Interviewer: The antibody Fv covers a patch of helices and adjoining loops on a DUF3168 domain-containing protein from Bacteroidales.

The target sequence is: MINLLQYREYWEGVGRRVDSITEVLPVTIDEQMGKKIQSLPANSVNLFVFPPLAESDAKNVDNFKEVNKCVVFVMAKYDPQRRSSFDVLEQTQPIIDEVKSILLNDQRAGCPVMRVEVDSIDTAPETELYGRFAGWSIAFKVTSY

The starting Fv is: VH: EVQLLESGGDLIQPGGSLRLSCAASGVTFSDIFMSWVRQAPGKGLEWVSIIYATGTIRYADSVKGRFTISRDNSKNTLYLQMHSLRAEDTAVYYCARGLFAYNMDVWGKGTTVTVSS VL: DIVMTQSPSFLSASVGDRVTITCRASQGVGFFLAWYQQKPGKAPKLLIQAAYKLLSGVPSRFSGSGSGTEFTLTISSLQPEDFATYYCQQGNHRHITFGQGTKVEIK

Predicted complex (target, then binder):
């Protein structure tokens, strides 16, 4: 299973390397987190970091490994009376492209936090968060031993 | 086998201008982050500038406003345009590939810039 | 900028000695710390990234540890080829910064 502290520190570092990102938040699905997200500053661009889900790939002791299903979100807070969610997708697309470029570049040296399965990377638009956030997600798989 | 080769170092007077080049081979150049790092004679390493694969640029405060980093992906070449050169800019200039957290795993041999009257 | 301060600046040692070099950051850098070796007239060589991970081809006598603001590079049994200058480097913040270097000399 991926070390969660190192995983969080990795994404905090990514946020510092992308000028457009104003907040990096570790996110869990609970009522307190929902209130915190909705209170984010106006016009903020946020990197949401979810805990990985680890599944066993085999139960052979000689070949034990886990597949970690990972997702991060770049979500901009916006005023839906002034902008469409599509306009916000256009604004945030260069931001998610830079995040992805950093992720891929970090993999070239055998990133010490995680080894990303590059063919598992999916980028998707996200428009259905509290009616005031839109942006992009990156989903990917990491094998751990 | 990624290889980097700097050129363009010279003896120049204070206030002068100079352009350094770094030719890359053995890599998809458009995908990599590139840095310039310098080392004054008998001194330590000093980071100068980085350019991301996306074109994002950062400079050390000591060179900001005087130096311009750029890349030409069609020529697999990194550049450093230097203006208003000072004696303290005298150094060996290295280009390097930046990886995880800007760790530099491949370095050129360096090119020497000497600024003196 | 984050100031990286190495201790000691100079170190005199014999072959076979255990050598420890420390690096202190003025602000937390997490685990985003690298160690380089540089021999006279040569470009630096990356030894360790992420505070502890040896690059391929680096001898196992080298090790790194630490996080946050305090880091160490250890050479468990110094060899003749290890006499060099060592630099720490952080890349967790807006600007990349190096330590001032530690020169390891033969006693």
């Amino acid at each position: 299973m991926i070390n969660l502290l190192q995983y969080r520190e990795y994404w905090e570092g990514v946020g510092r390397r992308v000028d457009s990102i104003t907040e990096v938040l570790p996110v869990t699905i609970d009522e307190q987190m929902g209130k915190k997200i909705q209170s984010l500053p106006a016009n903020s661009v946020n990197l949401f970091v979810f805990p990985p889900l680890a599944e066993s790939d085999a139960k052979n002791v000689d070949n034990f490994k886990e597949v970690n299903k990972c997702v991060v979100f770049v979500m901009a807070k916006y005023d839906p009376q002034r902008r469409s969610s599509f306009d916000v997708l256009e604004q945030t697309q260069p931001i998610i492209d830079e995040v992805k470029s950093i992720l891929l570049n970090d993999q070239r040296a055998g990133c010490p936090v995680m080894r990303v399965e590059v063919d598992s990377i999916d980028t998707a638009p996200e428009t259905e968060l509290y009616g005031r956030f839109a942006g992009w997600s990156i989903a990917f798989k990491v094998t751990s031993y | 086998e990624v290889q980097l080769l700097e050129s363009g170092g010279d003896l120049i007077q204070p206030g002068g201008s100079l352009r350094l080049s770094c030719a890359a081979s053995g890599v998809t150049f458009s995908d990599i982050f590139m840095s310039w790092v310098r080392q004054a004679p008998g001194k330590g390493l000093e980071w100068v500038s980085i350019i991301y694969a996306t074109g994002t640029i950062r400079y050390a405060d000591s060179v900001k406003g005087r130096f311009t980093i750029s890349r030409d992906n069609s020529k697999n070449t990194l550049y450093l345009q230097m203006h208003s050169l000072r004696a303290e800019d005298t150094a060996v200039y290295y280009c390097a590939r930046g990886l995880f957290a800007y760790n530099m795993d491949v370095w050129g041999k360096g090119t020497t810039v000497t600024v003196s009257s | 900028d984050i100031v990286m301060t190495q201790s000691p600046s100079f170190l005199s040692a014999s072959v076979g000695d255990r050598v420890t070099i420390t690096c202190r950051a003025s602000q937390g850098v997490g685990f985003f710390l690298a160690w380089y070796q540089q021999k006279p007239g040569k470009a630096p060589k990356l030894l360790i990234q992420a505070a502890y991970k040896l690059l391929s081809g680096v001898p196992s006598r080298f090790s790194g540890s630490g996080s946050g603001t305090e880091f160490t590079l250890t050479i468990s049994s110094l060899q003749p080829e290890d006499f060099a200058t060592y630099y720490c480097q952080q890349g967790n913040h807006r600007h990349i910064t190096f330590g001032q270097g530690t020169k390891v000399e033969i006693k």

How should I read the results?

Designer: The structures are computer models, so every effect on binding is a prediction, not a measurement. Numbering runs sequentially along each chain, and binder residues are marked heavy or light. Each mutant is built on and compared with the incumbent, the best design so far.

Interviewer: Heavy F100, in CDR-H3, packs against target Y10, D106, C111 and P112. If we swap in F100Y, does the binder hold on any differently?

Designer: Yes, it is predicted to lose much of its hold, and no reliable pose emerges. This site may have no room for an added hydroxyl.

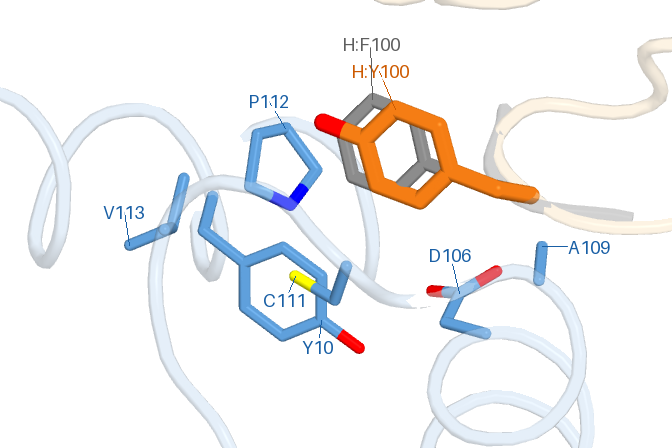
Heavy F100Y near target Y10, D106 and P112, with the old side chain gray, the new orange and target residues blue. Here and below, any dashes link polar atoms that lie close in one sampled model; the description keeps to bonds found in a majority of the models.

Interviewer: Heavy F33 rests on target I102 and N105, heavy A53 grazes S101, and light F32 lies against E9, Y10 and G13. How do heavy F33H, heavy A53Y and light F32Y together affect recognition?

Designer: Predicted recognition suffers badly, and the placement becomes uncertain. Two packing rings turn more polar while a small residue grows, but I can't separate their effects.

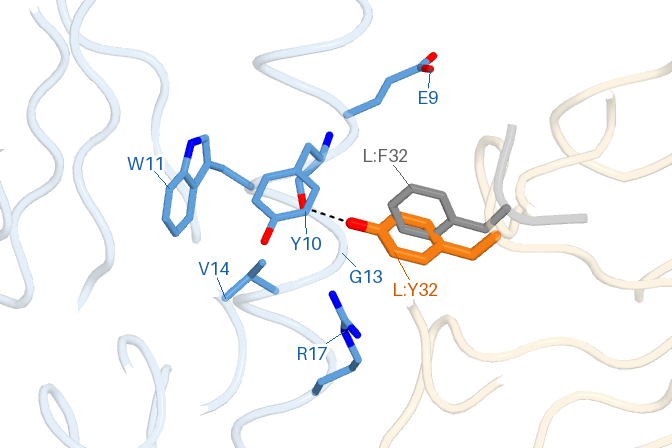
Light F32Y beside target E9, Y10 and G13.

Interviewer: Does heavy F33T alone, replacing that CDR-H1 ring on target I102 and N105, sacrifice binding strength?

Designer: Yes, a great deal in the prediction, which settles on no pose. Threonine is probably too small to cover I102.

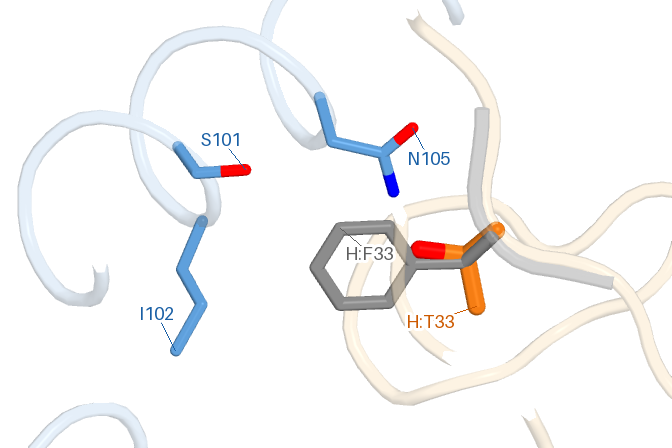
Heavy F33T overlaid on the incumbent's pose, near target S101, I102 and N105.

Interviewer: Heavy Y52 packs on target E98 and hydrogen-bonds to R17's backbone. Light K53 bonds to G110's backbone and touches P112, while light N92 bonds to R16. Is binding better with heavy Y52F, light K53F and light N92F?

Designer: No, it is predicted to be far worse, with no dependable pose. All three side chains lose their ability to hydrogen-bond, though any one replacement might be tolerable.

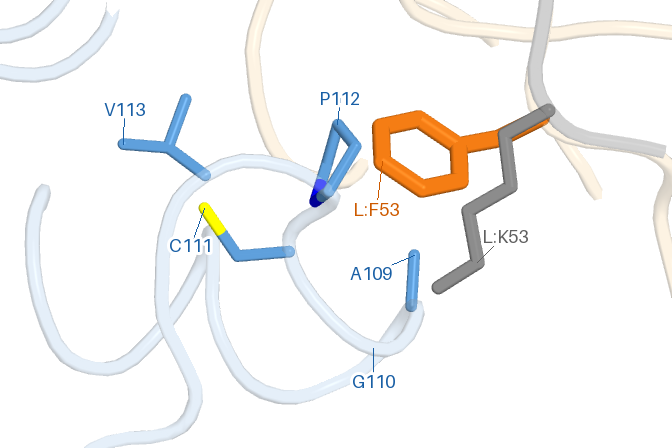
Light K53F overlaid on the incumbent's pose, near target G110 and P112.

Interviewer: Light F31, in CDR-L1, contacts target Q6, E9 and V113. Verdict on F31Q?

Designer: Neutral in the prediction, so the incumbent stays. Glutamine packs against Q6 and hydrogen-bonds to it, perhaps offsetting the lost ring.

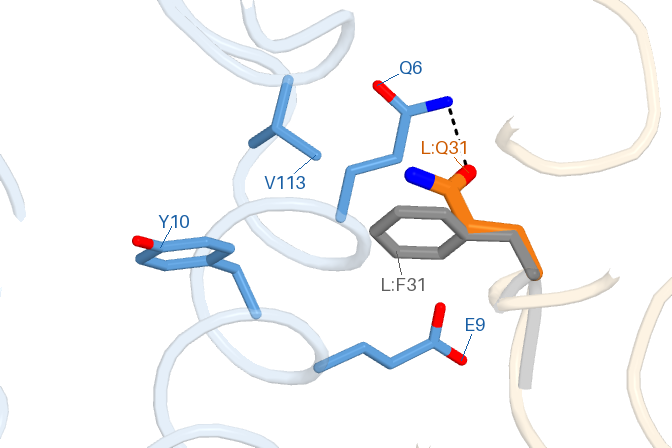
Light F31Q with target Q6, E9 and V113.

Interviewer: Heavy T56 hydrogen-bonds to target E98, heavy I32 brushes N105 and R108, and light Y52 skims Q6. Do heavy I32R, heavy T56E and light Y52K change the hold?

Designer: Yes, the modelled hold is far weaker and the pose unresolved. Glutamate near target E98 and arginine near target R108 could each be repelled.

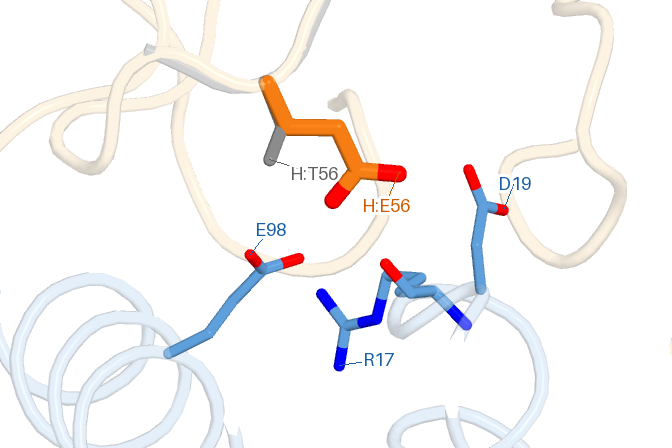
Heavy T56E overlaid on the incumbent's pose, near target R17, D19 and E98.

Interviewer: Light G30 only just reaches target E9. Could you help me understand the effect of G30R on recognition?

Designer: Predicted recognition improves greatly, making this the incumbent. The arginine packs against E9, and its charge plausibly suits the acidic E9 and E12, despite target R16 nearby. Elsewhere, heavy R58 and F100 gain backbone hydrogen bonds while light K53 loses one, so the benefit may not be purely local.

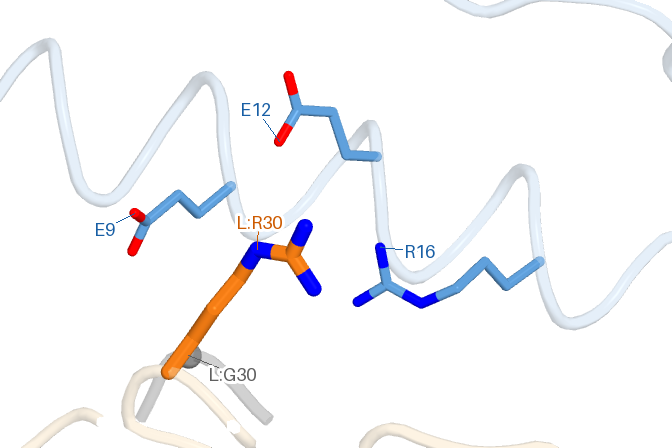
Light G30R among target E9, E12 and R16.

Interviewer: Heavy F33 now covers target S101, I102 and N105. Does F33D sacrifice strength?

Designer: Yes, computed strength falls sharply, leaving no trustworthy pose. A short, charged side chain seems a poor partner for the nonpolar I102.

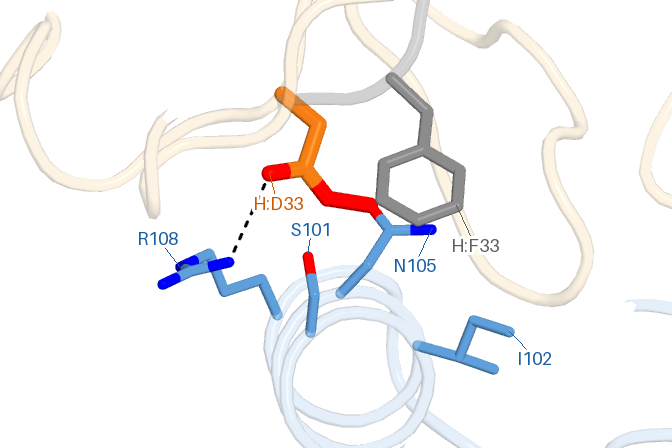
Heavy F33D near target S101, I102 and N105.

Interviewer: In CDR-H3, heavy L99 packs against target R108, heavy A101 grazes R17, and heavy Y102 leans on R17. Is binding better with L99N, A101D and Y102W?

Designer: No, much worse by prediction. With no firm pose, contacts can't tell us which replacement is responsible.

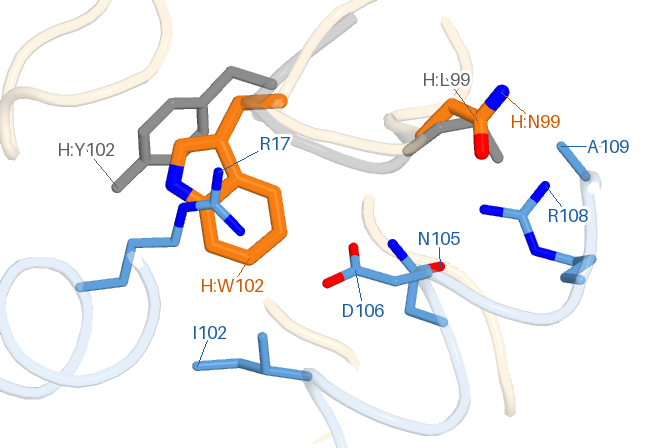
Heavy L99N and Y102W with target R17, N105 and R108.

Interviewer: Light G91, in CDR-L3, makes no consistent contact with the target. Verdict on G91S?

Designer: Predicted to be neutral, and it isn't kept. Serine finds no steady partner on the target either.

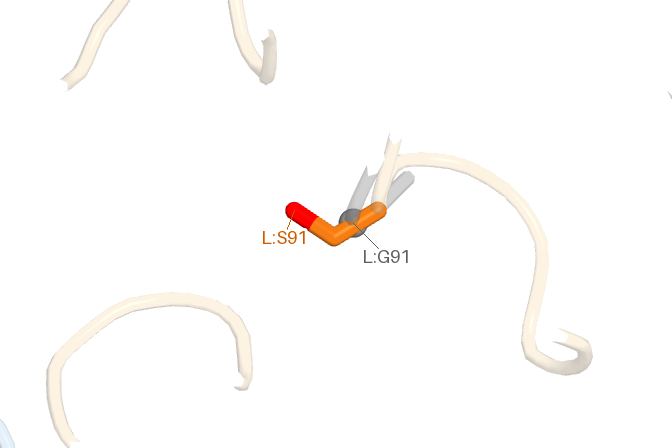
Light G91S, with no target residue close enough to draw.

Interviewer: Heavy T56, in CDR-H2, still hydrogen-bonds to target E98. If we swap in T56D alone, is the hold different?

Designer: Yes, the predicted hold is far poorer. The binder adopts another pose, where the aspartate forms a salt bridge with target R132. Repulsion from E98 may disfavor the original placement, which would also fit the mutant containing T56E.

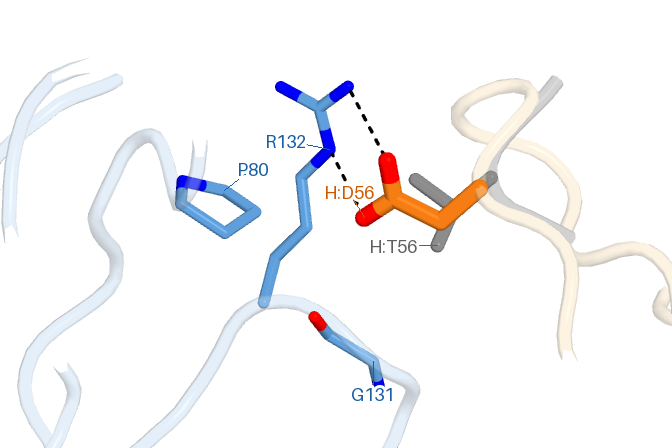
Heavy T56D near target P80, G131 and R132, with the incumbent overlaid on the mutant's pose.

Interviewer: Heavy F100 now packs against target Y10, D106, P112 and V113, and its backbone bonds to D106. What does F100V do to recognition?

Designer: Recognition is expected to suffer severely, and no convincing pose appears. Valine presumably underfills the site. Given tyrosine's result, both size and nonpolar character seem to matter.

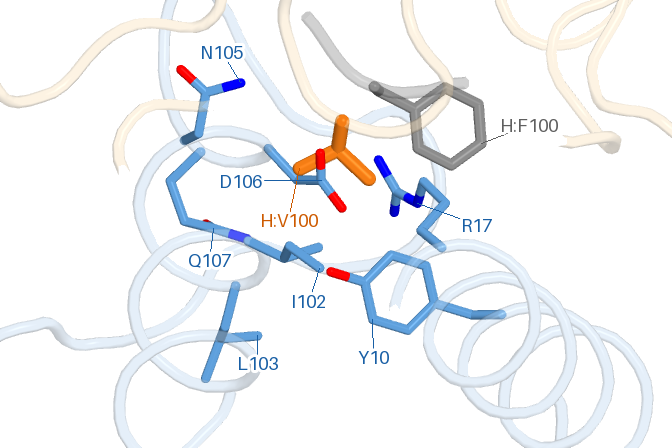
Heavy F100V overlaid on the incumbent's pose, near target Y10, I102 and D106.

Interviewer: Heavy Y52 touches target E98 and R17's backbone, heavy Y102 packs on R17, and light N92 hydrogen-bonds to R16. Do heavy Y52R, heavy Y102D and light N92F sacrifice strength?

Designer: No, predicted strength improves, and all three enter the incumbent. Heavy R52 keeps the backbone bond and forms a salt bridge with E98, despite lying near R17's positive charge. Heavy D102 pairs with R17, and light F92 packs against target E12, G13 and R16. Matching charges may help, but the credit is shared. Light N92F also appeared in a far worse mutant, which shows how a combination can obscure one replacement's effect.

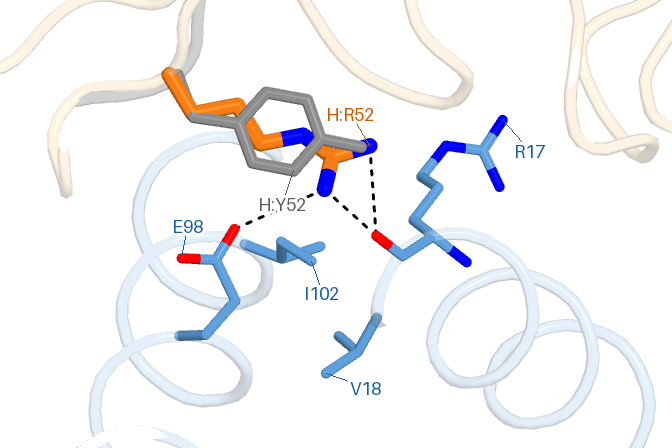
Heavy Y52R with target R17, E98 and I102.

Interviewer: Heavy F33 packs on target I102 and N105, heavy T54 bonds to E98, and heavy R58 bonds to the R16 and R17 backbones and pairs with D19. Is binding better with F33D, T54I and R58K?

Designer: No, the prediction is far worse. Heavy D33 bonds to N105 but leaves I102. Heavy I54 packs against target D97, E98 and S101 without a hydrogen bond, and heavy K58 keeps D19 and R17 but loses R16. I suspect F33D, since it was costly alone, though the others may contribute.

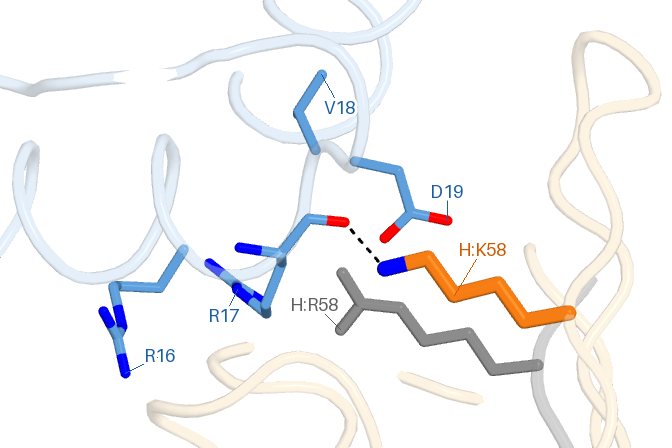
Heavy R58K beside target R16, R17 and D19.

Interviewer: Heavy L99 rests against target R108 and A109. Verdict on L99G?

Designer: Beneficial in the prediction, so it joins the incumbent. The glycine backbone hydrogen-bonds to target N105, while heavy G98 gains a backbone bond to R108 and heavy D31 loses one. Removing the side chain may let CDR-H3 settle closer to the helix.

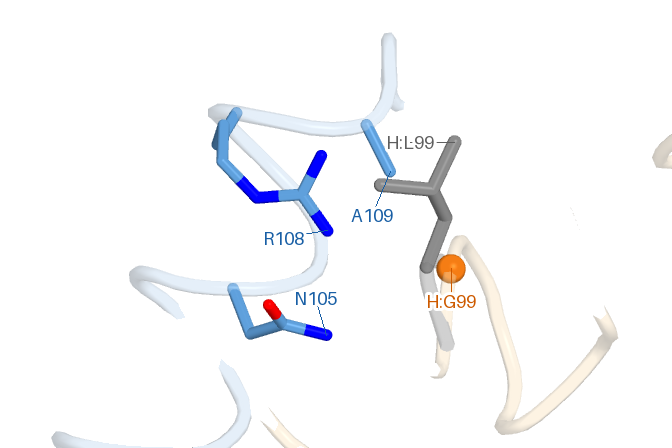
Heavy L99G near target N105, R108 and A109.

Interviewer: Light Y52, in CDR-L2, lightly brushes target Q6 and P112. Does swapping in Y52N change the hold?

Designer: Not really; the predicted hold is about the same, and the incumbent stays. Asparagine makes no lasting contact, suggesting this position contributes little.

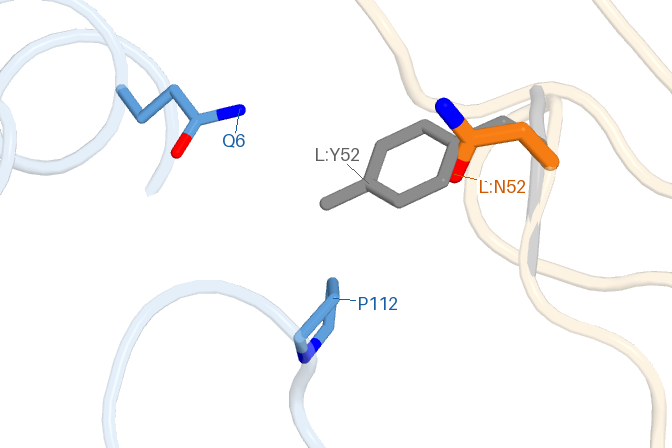
Light Y52N with target Q6 and P112.

Interviewer: Which design comes out best overall?

Designer: The one carrying heavy Y52R, L99G and Y102D with light G30R and N92F. It is predicted to bind far better than the start, with a confidently modelled interface.

Its sequence is: VH: EVQLLESGGDLIQPGGSLRLSCAASGVTFSDIFMSWVRQAPGKGLEWVSIIRATGTIRYADSVKGRFTISRDNSKNTLYLQMHSLRAEDTAVYYCARGGFADNMDVWGKGTTVTVSS VL: DIVMTQSPSFLSASVGDRVTITCRASQGVRFFLAWYQQKPGKAPKLLIQAAYKLLSGVPSRFSGSGSGTEFTLTISSLQPEDFATYYCQQGFHRHITFGQGTKVEIK

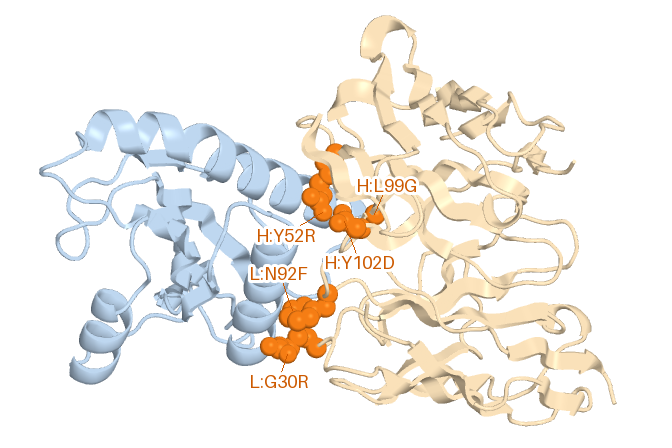
The final complex, with the target pale blue, the binder pale orange and changed side chains as orange spheres.

Interviewer: What does this target want from a binder?

Designer: The predictions favor phenylalanine at heavy 100, against target Y10 and P112, and at heavy 33, over I102. They favor glycine at heavy 99, where the loop's backbone meets target N105. Around these, positive side chains face acidic ones: light R30 meets target E9 and E12, heavy R52 meets E98, and heavy R58 meets D19. Heavy 56 suits a neutral hydrogen-bond donor for E98.

Heavy R52, heavy D102 and light F92 are supported only as a group, and D102's salt bridge is not among the final modelled contacts. Light 31, 52 and 91 each tolerate the one replacement tried alone. The predictions argue against acid at heavy 56, and against shrinking the rings at heavy 33 and 100 or making them more polar.